User: The target is the DNA-binding TFAR19-related protein from Parvarchaeum, possibly just one domain of it: MEYGTNDIESLEQKKQLQKMRQEVLTKFLTKEARERLGNIKYGHPELADEVENMLIQSALTGRLKTIIDDKKLKELLQAISQPKKEQKIKFEDK

The starting design is a 64-residue minibinder: MSKKERIKILIEKIVSLYDMLIQVILDRDNLGSEEERERSERLIRRTVFFIRANKRELRRLLNS

A model of the two together, with the target as the first chain:
């Protein structure tokens, strides 16, 4: 199934990037927070990816200075996924 | 200002707003008074509003 790009160099670069991303997430998220993010990825992959990318970029630029626990991750997810009254109903898609 | 420059500015603004959101959420446990916590909640909601507004404008520019 993985047939498109089978360049060994490209595969190694993706593997290396994934390892770096995992190391950053492990360092700045508690175990429970990582588990929640992983569970969200199956149901809401775009939301999970958005949060992961934001956290990784913040960590790599040195702006993230503390470990995010499960409570804080839930608060972040709730804030960006339309938590309260900011529902703008879209009719059908385009 | 060119369309490409406007897109870059919007992306940088969105990233900056996400960084602010993270910091406000991280700092909530250090707030002592209910008034400070309520201001923090308003700041969170305002920050999310601006994120959504800037993402909407970005989509408009990318689709135009």
């Amino acid at each position: 199934m993985e047939y498109g790009t089978n360049d060994i160099e490209s595969l190694e670069q993706k593997k290396q990037l994934q390892k770096m991303r995992q190391e950053v997430l492990t360092k700045f998220l508690t175990k429970e927070a990582r588990e929640r993010l992983g569970n969200i990825k199956y149901g809401h992959p775009e939301l999970a990816d958005e949060v992961e990318n934001m956290l990784i970029q913040s960590a790599l630029t040195g702006r993230l200075k503390t470990i995010i626990d499960d409570k804080k991750l839930k608060e972040l997810l709730q804030a960006i996924s339309q938590p309260k009254k900011e529902q703008k109903i879209k009719f059908e898609d385009k | 200002m060119s369309k490409k420059e406007r897109i870059k500015i919007l992306i940088e603004k969105i990233v900056s707003l996400y960084d602010m959101l993270i910091q406000v959420i991280l700092d909530r446990d250090n707030l002592g008074s209910e008034e400070e916590r309520e201001r923090s909640e308003r700041l969170i909601r305002r920050t999310v509003f601006f994120i959504r507004a800037n993402k909407r404008e970005l989509r408009r520019l990318l689709n135009s």

Where do they meet?

Model: The site is mostly helical. The target offers a hydrophobic patch including Met54, Leu55, Leu76, Ala79 and Ile80, bordered by charged Glu50, Arg63, Lys71, Lys72 and Glu75. The binder's first helix makes most of the contacts, with help from its second. Every structure and effect on binding described here is computed, not measured.

User: What do V15I and Y18W do together?

Model: On the binder's first helix, Val15 grazes target Gln57, while Tyr18 rests against target Glu50 and Met54 and hydrogen-bonds to the glutamate. Predicted affinity rises, making this design the incumbent, on which further changes are built. Ile15 packs against target Met54 and Gln57. Trp18 keeps the tyrosine's contacts and adds target Val51, Leu76 and Ile80. The larger side chains probably cover the patch more fully, though their contributions cannot be separated.

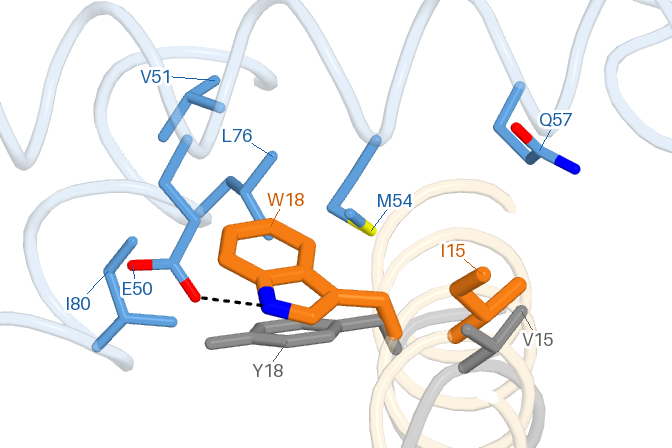
V15I and Y18W, with old side chains gray, new ones orange, and target residues including Glu50, Met54 and Leu76 blue. The close-ups each come from a single predicted structure, whose polar contacts are dashed; the text follows the consensus of the predictions, so the two can differ.

User: What about I22A?

Model: Binder Ile22, in the first helix, nestles against target Leu55 and Leu76. The design is predicted to bind far worse, with no reliable placement on the target. Trimming to a methyl group probably leaves a hollow in the hydrophobic center.

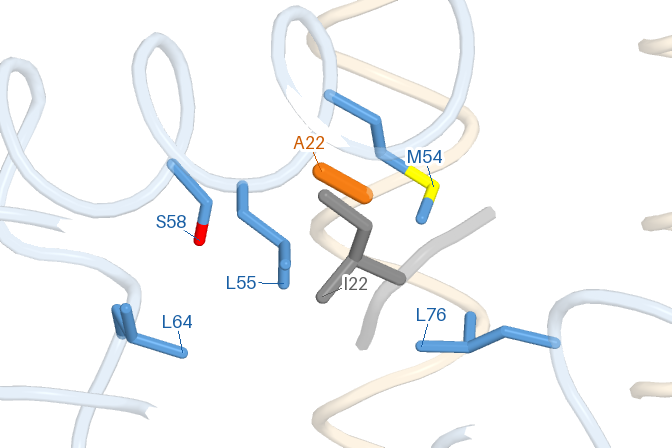
I22A beside target Met54, Leu55 and Leu76.

User: And D19S with R28A?

Model: Both first-helix residues form salt bridges: binder Asp19 with target Arg63, which it also lies against, and binder Arg28 with target Glu75. The pair comes out behind in the prediction. Its pose is uncertain; losing charge pairs is a plausible cost, but this design alone cannot assign it to either change.

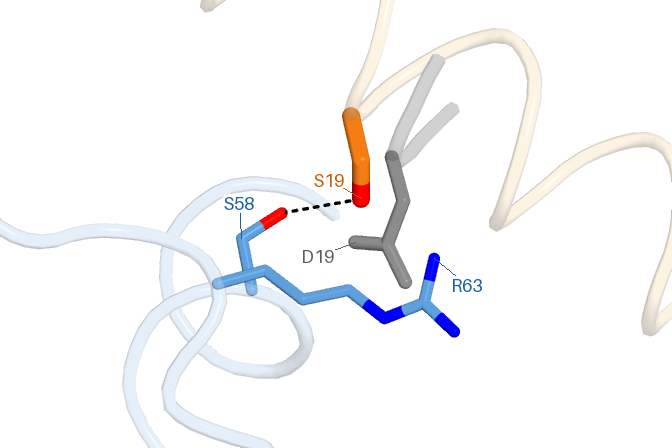
D19S near target Ser58 and Arg63.

User: How does I25M fare?

Model: The binder's Ile25 touches target Glu75 and Leu76 from the first helix, and its backbone hydrogen-bonds to target Lys72. Predicted affinity falls sharply, and no dependable complex emerges. Methionine is hydrophobic too, so this spot may need isoleucine's compact, branched shape.

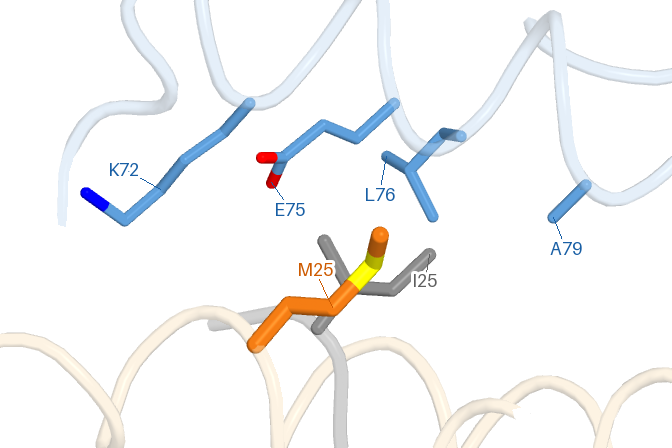
I25M among target Lys72, Glu75, Leu76 and Ala79.

User: What does R28A do alone?

Model: It removes the binder arginine that pairs with target Glu75. The predicted effect is negative, with no trustworthy pose to inspect. That salt bridge probably matters, and its loss could account for the earlier setback with D19S.

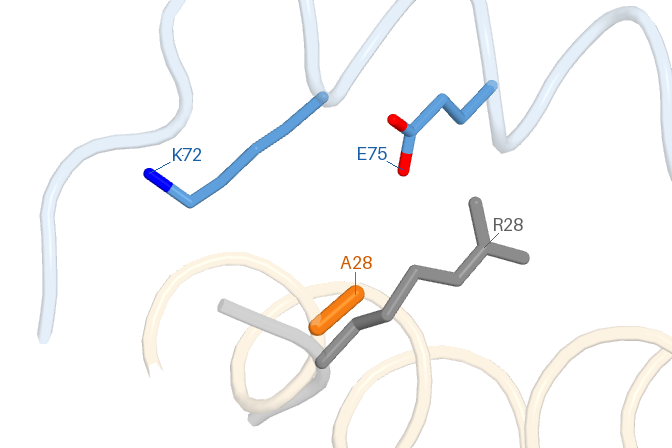
R28A with target Lys72 and Glu75.

User: What happens with E35A?

Model: Binder Glu35 sits in the second helix and has no steady contact with the target. Predicted affinity is essentially unchanged, so the incumbent stays. Alanine makes no lasting contact either, which likely explains the tolerance. Elsewhere, target Glu50 loses its hydrogen bond to binder Trp18 and its packing with binder Lys55, at no evident cost.

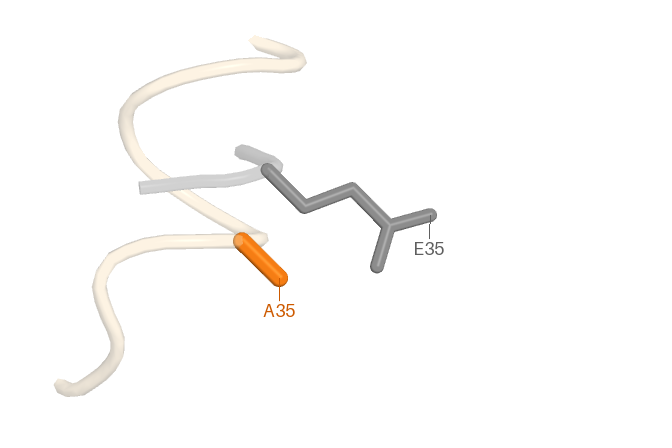
E35A, with no target residue near enough to draw.

User: How about R28I plus D29N?

Model: In the binder's first helix, Arg28 pairs with target Glu75, and Asp29 with target Lys71 and Lys72. This design is much less likely to bind, by the model, and its contacts cannot be read reliably. Both replacements are neutral, so they presumably undo the charge matching along this edge.

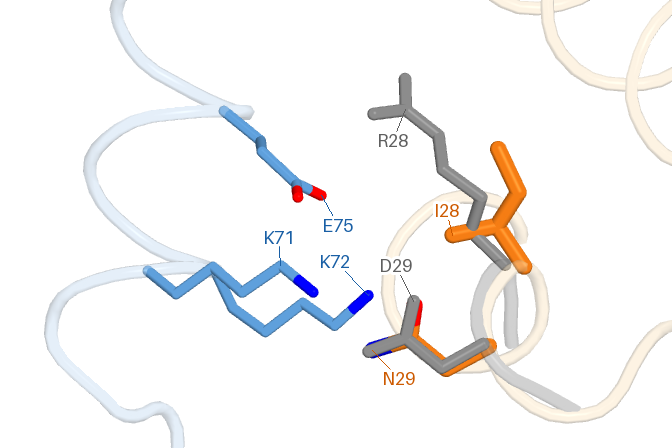
R28I and D29N laid onto the earlier design's pose, by target Lys71, Lys72 and Glu75.

User: And D29E?

Model: Binder Asp29 bridges target Lys71 and Lys72, and glutamate carries the same charge one carbon farther out. Predicted affinity falls. Glu29 pairs only with target Lys72, and binder Ile25 loses its backbone hydrogen bond to that lysine. Reach apparently matters as well as charge.

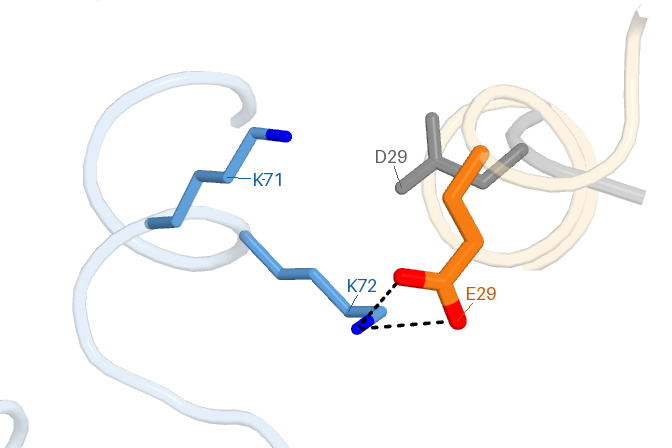
D29E beside target Lys71 and Lys72.

User: What comes of I15V with Q23E?

Model: Binder Ile15 lies against target Met54 and Gln57, while Gln23, on the same binder helix, hydrogen-bonds to the backbone of target Arg63. The design is predicted to bind worse and has no clear pose. Returning to valine may reduce packing, and charged glutamate cannot donate a hydrogen bond as glutamine can. Either could be responsible.

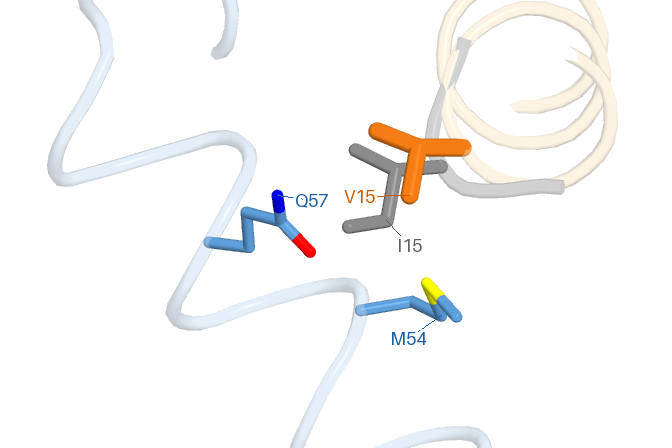
I15V next to target Met54 and Gln57.

User: What about I15M and L21S?

Model: Binder Ile15 covers target Met54 and Gln57, and binder Leu21, also in the first helix, meets target Leu76. The predicted effect is strongly negative, leaving the arrangement unresolved. Small, polar serine probably gives up hydrophobic contact, and methionine may fit less snugly, but neither change is isolated.

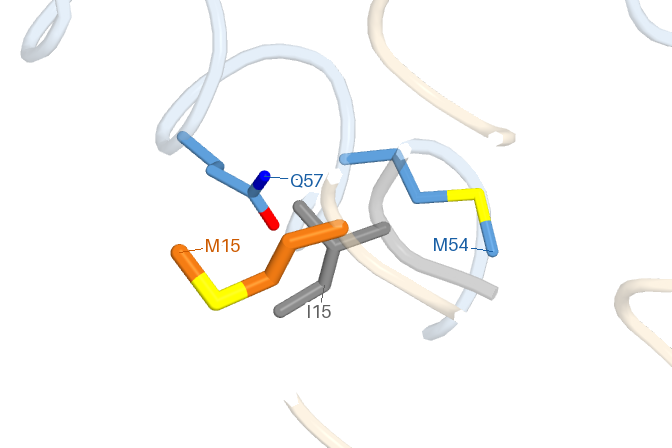
I15M with target Met54 and Gln57.

User: And D19E together with R59K?

Model: Binder Asp19 leans on target Arg63 and forms a salt bridge with it; binder Arg59, in the second helix, has no steady target partner. The design comes out far behind in the prediction, without a credible pose. The longer acid may fit poorly, but the contacts do not explain so large a loss from two conservative changes.

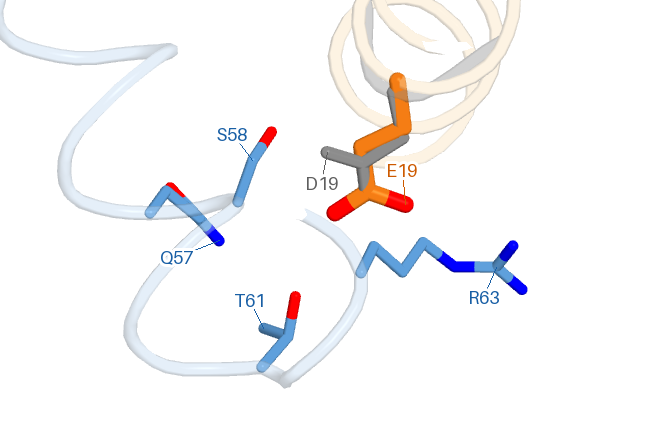
D19E near target Gln57, Ser58, Thr61 and Arg63.

User: What do D19S and R52H do?

Model: Binder Asp19 pairs with target Arg63, and the incumbent's Arg52, in the second helix, hydrogen-bonds to the backbone of target Ile80 and Gln82. Predicted affinity rises greatly, and this becomes the incumbent, retaining V15I and Y18W. Ser19 trades the salt bridge for a hydrogen bond to target Ser58 while still touching target Arg63. His52 keeps the backbone bond to target Ile80 and packs against that residue, as binder Ile51 now does too. A closer fit at both spots may be the reason. Neither change is tested alone, and D19S also appears in the setback with R28A, so the credit belongs to the pair.

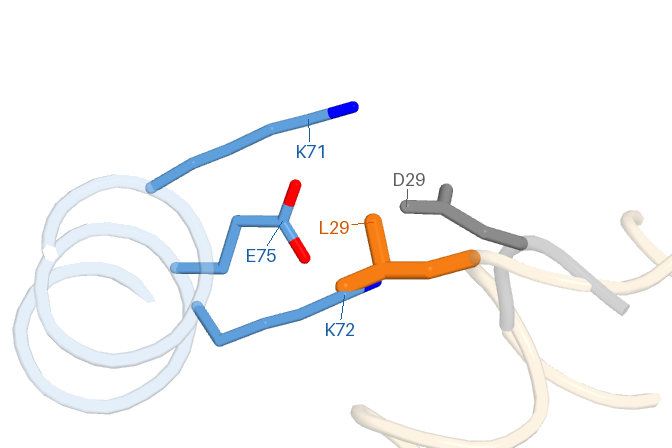
D29L is replaced here by no caption.



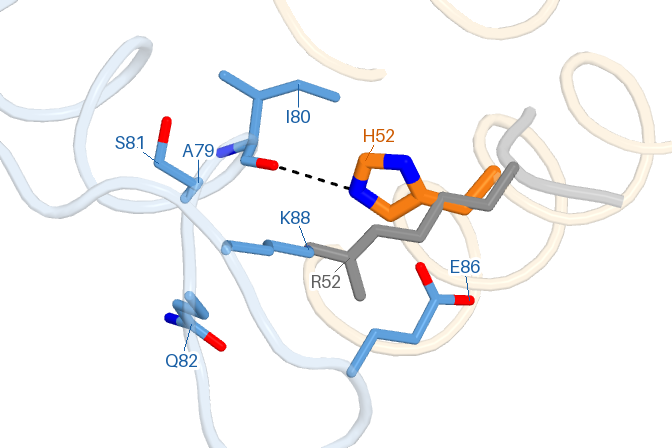
R52H beside target Ala79, Ile80 and Gln82.

User: And D29L, made on the previous incumbent, before D19S and R52H?

Model: Binder Asp29 pairs with target Lys71 and Lys72. With leucine there, the design is predicted to bind far worse than that incumbent and gains no reliable pose, probably because a hydrocarbon side chain cannot replace the salt bridges.

User: How do D29A and V48Y fare on the current incumbent?

Model: Binder Asp29 bridges target Lys71 and Lys72, though it sits near the like-charged target Glu75. Binder Val48, in the second helix, touches target Ala79 and Ile80. By the model, the design is far less likely to bind, and its placement is uncertain. Lost salt bridges, crowding by tyrosine, or both could explain it.

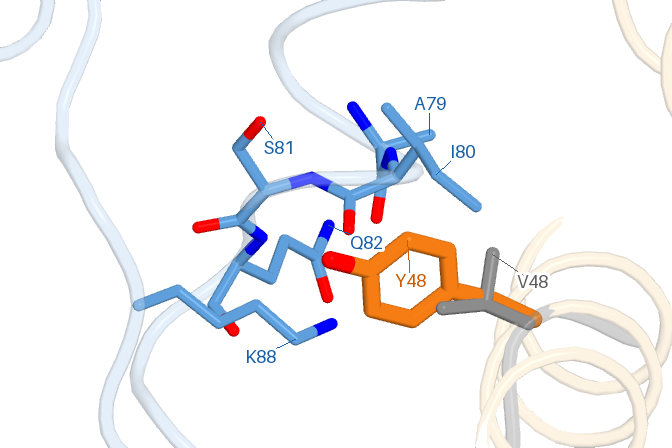
V48Y laid onto the earlier design's pose, near target Ala79 and Ile80.

User: What about L26I with D29Y?

Model: In the binder's first helix, Leu26 rests on target Lys72, and Asp29 pairs with target Lys71 and Lys72. Predicted affinity falls. Ile26 meets target Thr66 and Ile68, while Tyr29 lies along both lysines and hydrogen-bonds to target Glu75. Binder Ile22 gains contact with target Met54, but binder Ile25 loses its backbone bond to target Lys72. The new contacts seemingly fail to repay that bond and the salt bridges.

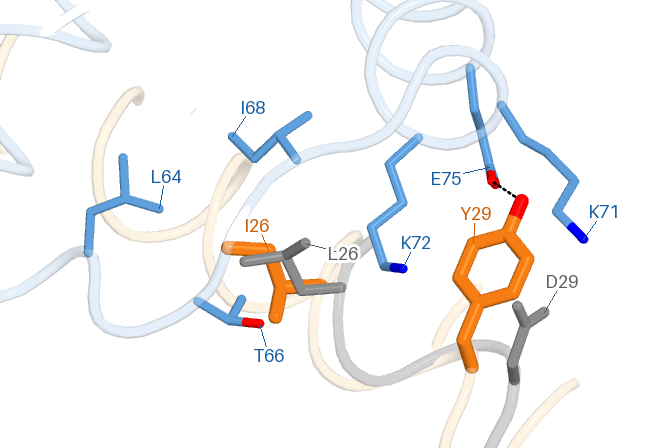
L26I and D29Y among target Thr66, Ile68, Lys71, Lys72 and Glu75.

User: And I14K?

Model: Binder Ile14, in the first helix, only brushes target Met54. The design comes out ahead in the prediction and becomes the incumbent. Lys14 lies against target Glu50 and forms a salt bridge with it, probably turning an underused position into a useful charge pair.

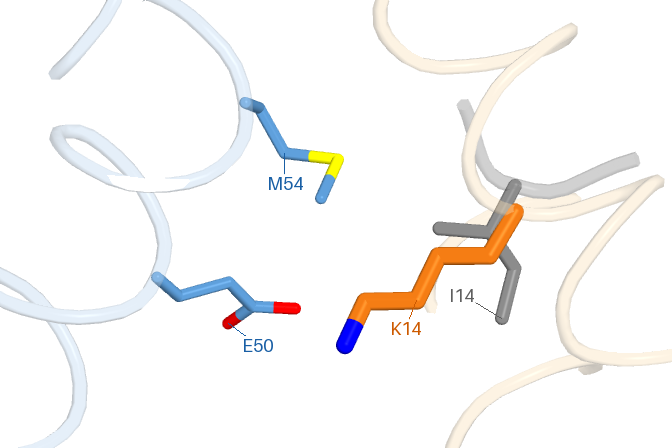
I14K beside target Glu50 and Met54.

User: Which design is best overall?

Model: The one carrying I14K, V15I, Y18W, D19S and R52H, which has a confidently modelled interface and is predicted to bind far better than the start: MSKKERIKILIEKKISLWSMLIQVILDRDNLGSEEERERSERLIRRTVFFIHANKRELRRLLNS

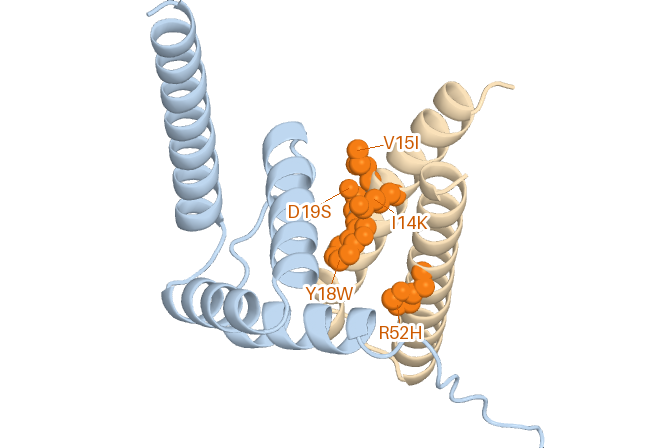
The final complex, with the target pale blue, the binder pale orange, and side chains differing from the start as orange spheres.

User: What does this target want from a binder?

Model: The predictions favor a hydrophobic face of binder Ile15, Trp18, Leu21, Ile22 and Ile25 over the patch around target Met54 and Leu76, flanked by binder Leu26 and Val48. Around it they favor matched charges: binder Lys14 and Lys55 for target Glu50, binder Arg28 for target Glu75, and the short binder Asp29 for target Lys71 and Lys72. Binder Ser19 and His52, favored as a pair, hydrogen-bond to target Ser58 and the target's Ile80 backbone. On the binder, the predictions argue against shrinking Ile22, swapping Ile25 for methionine, neutralizing Arg28, and lengthening or neutralizing Asp29.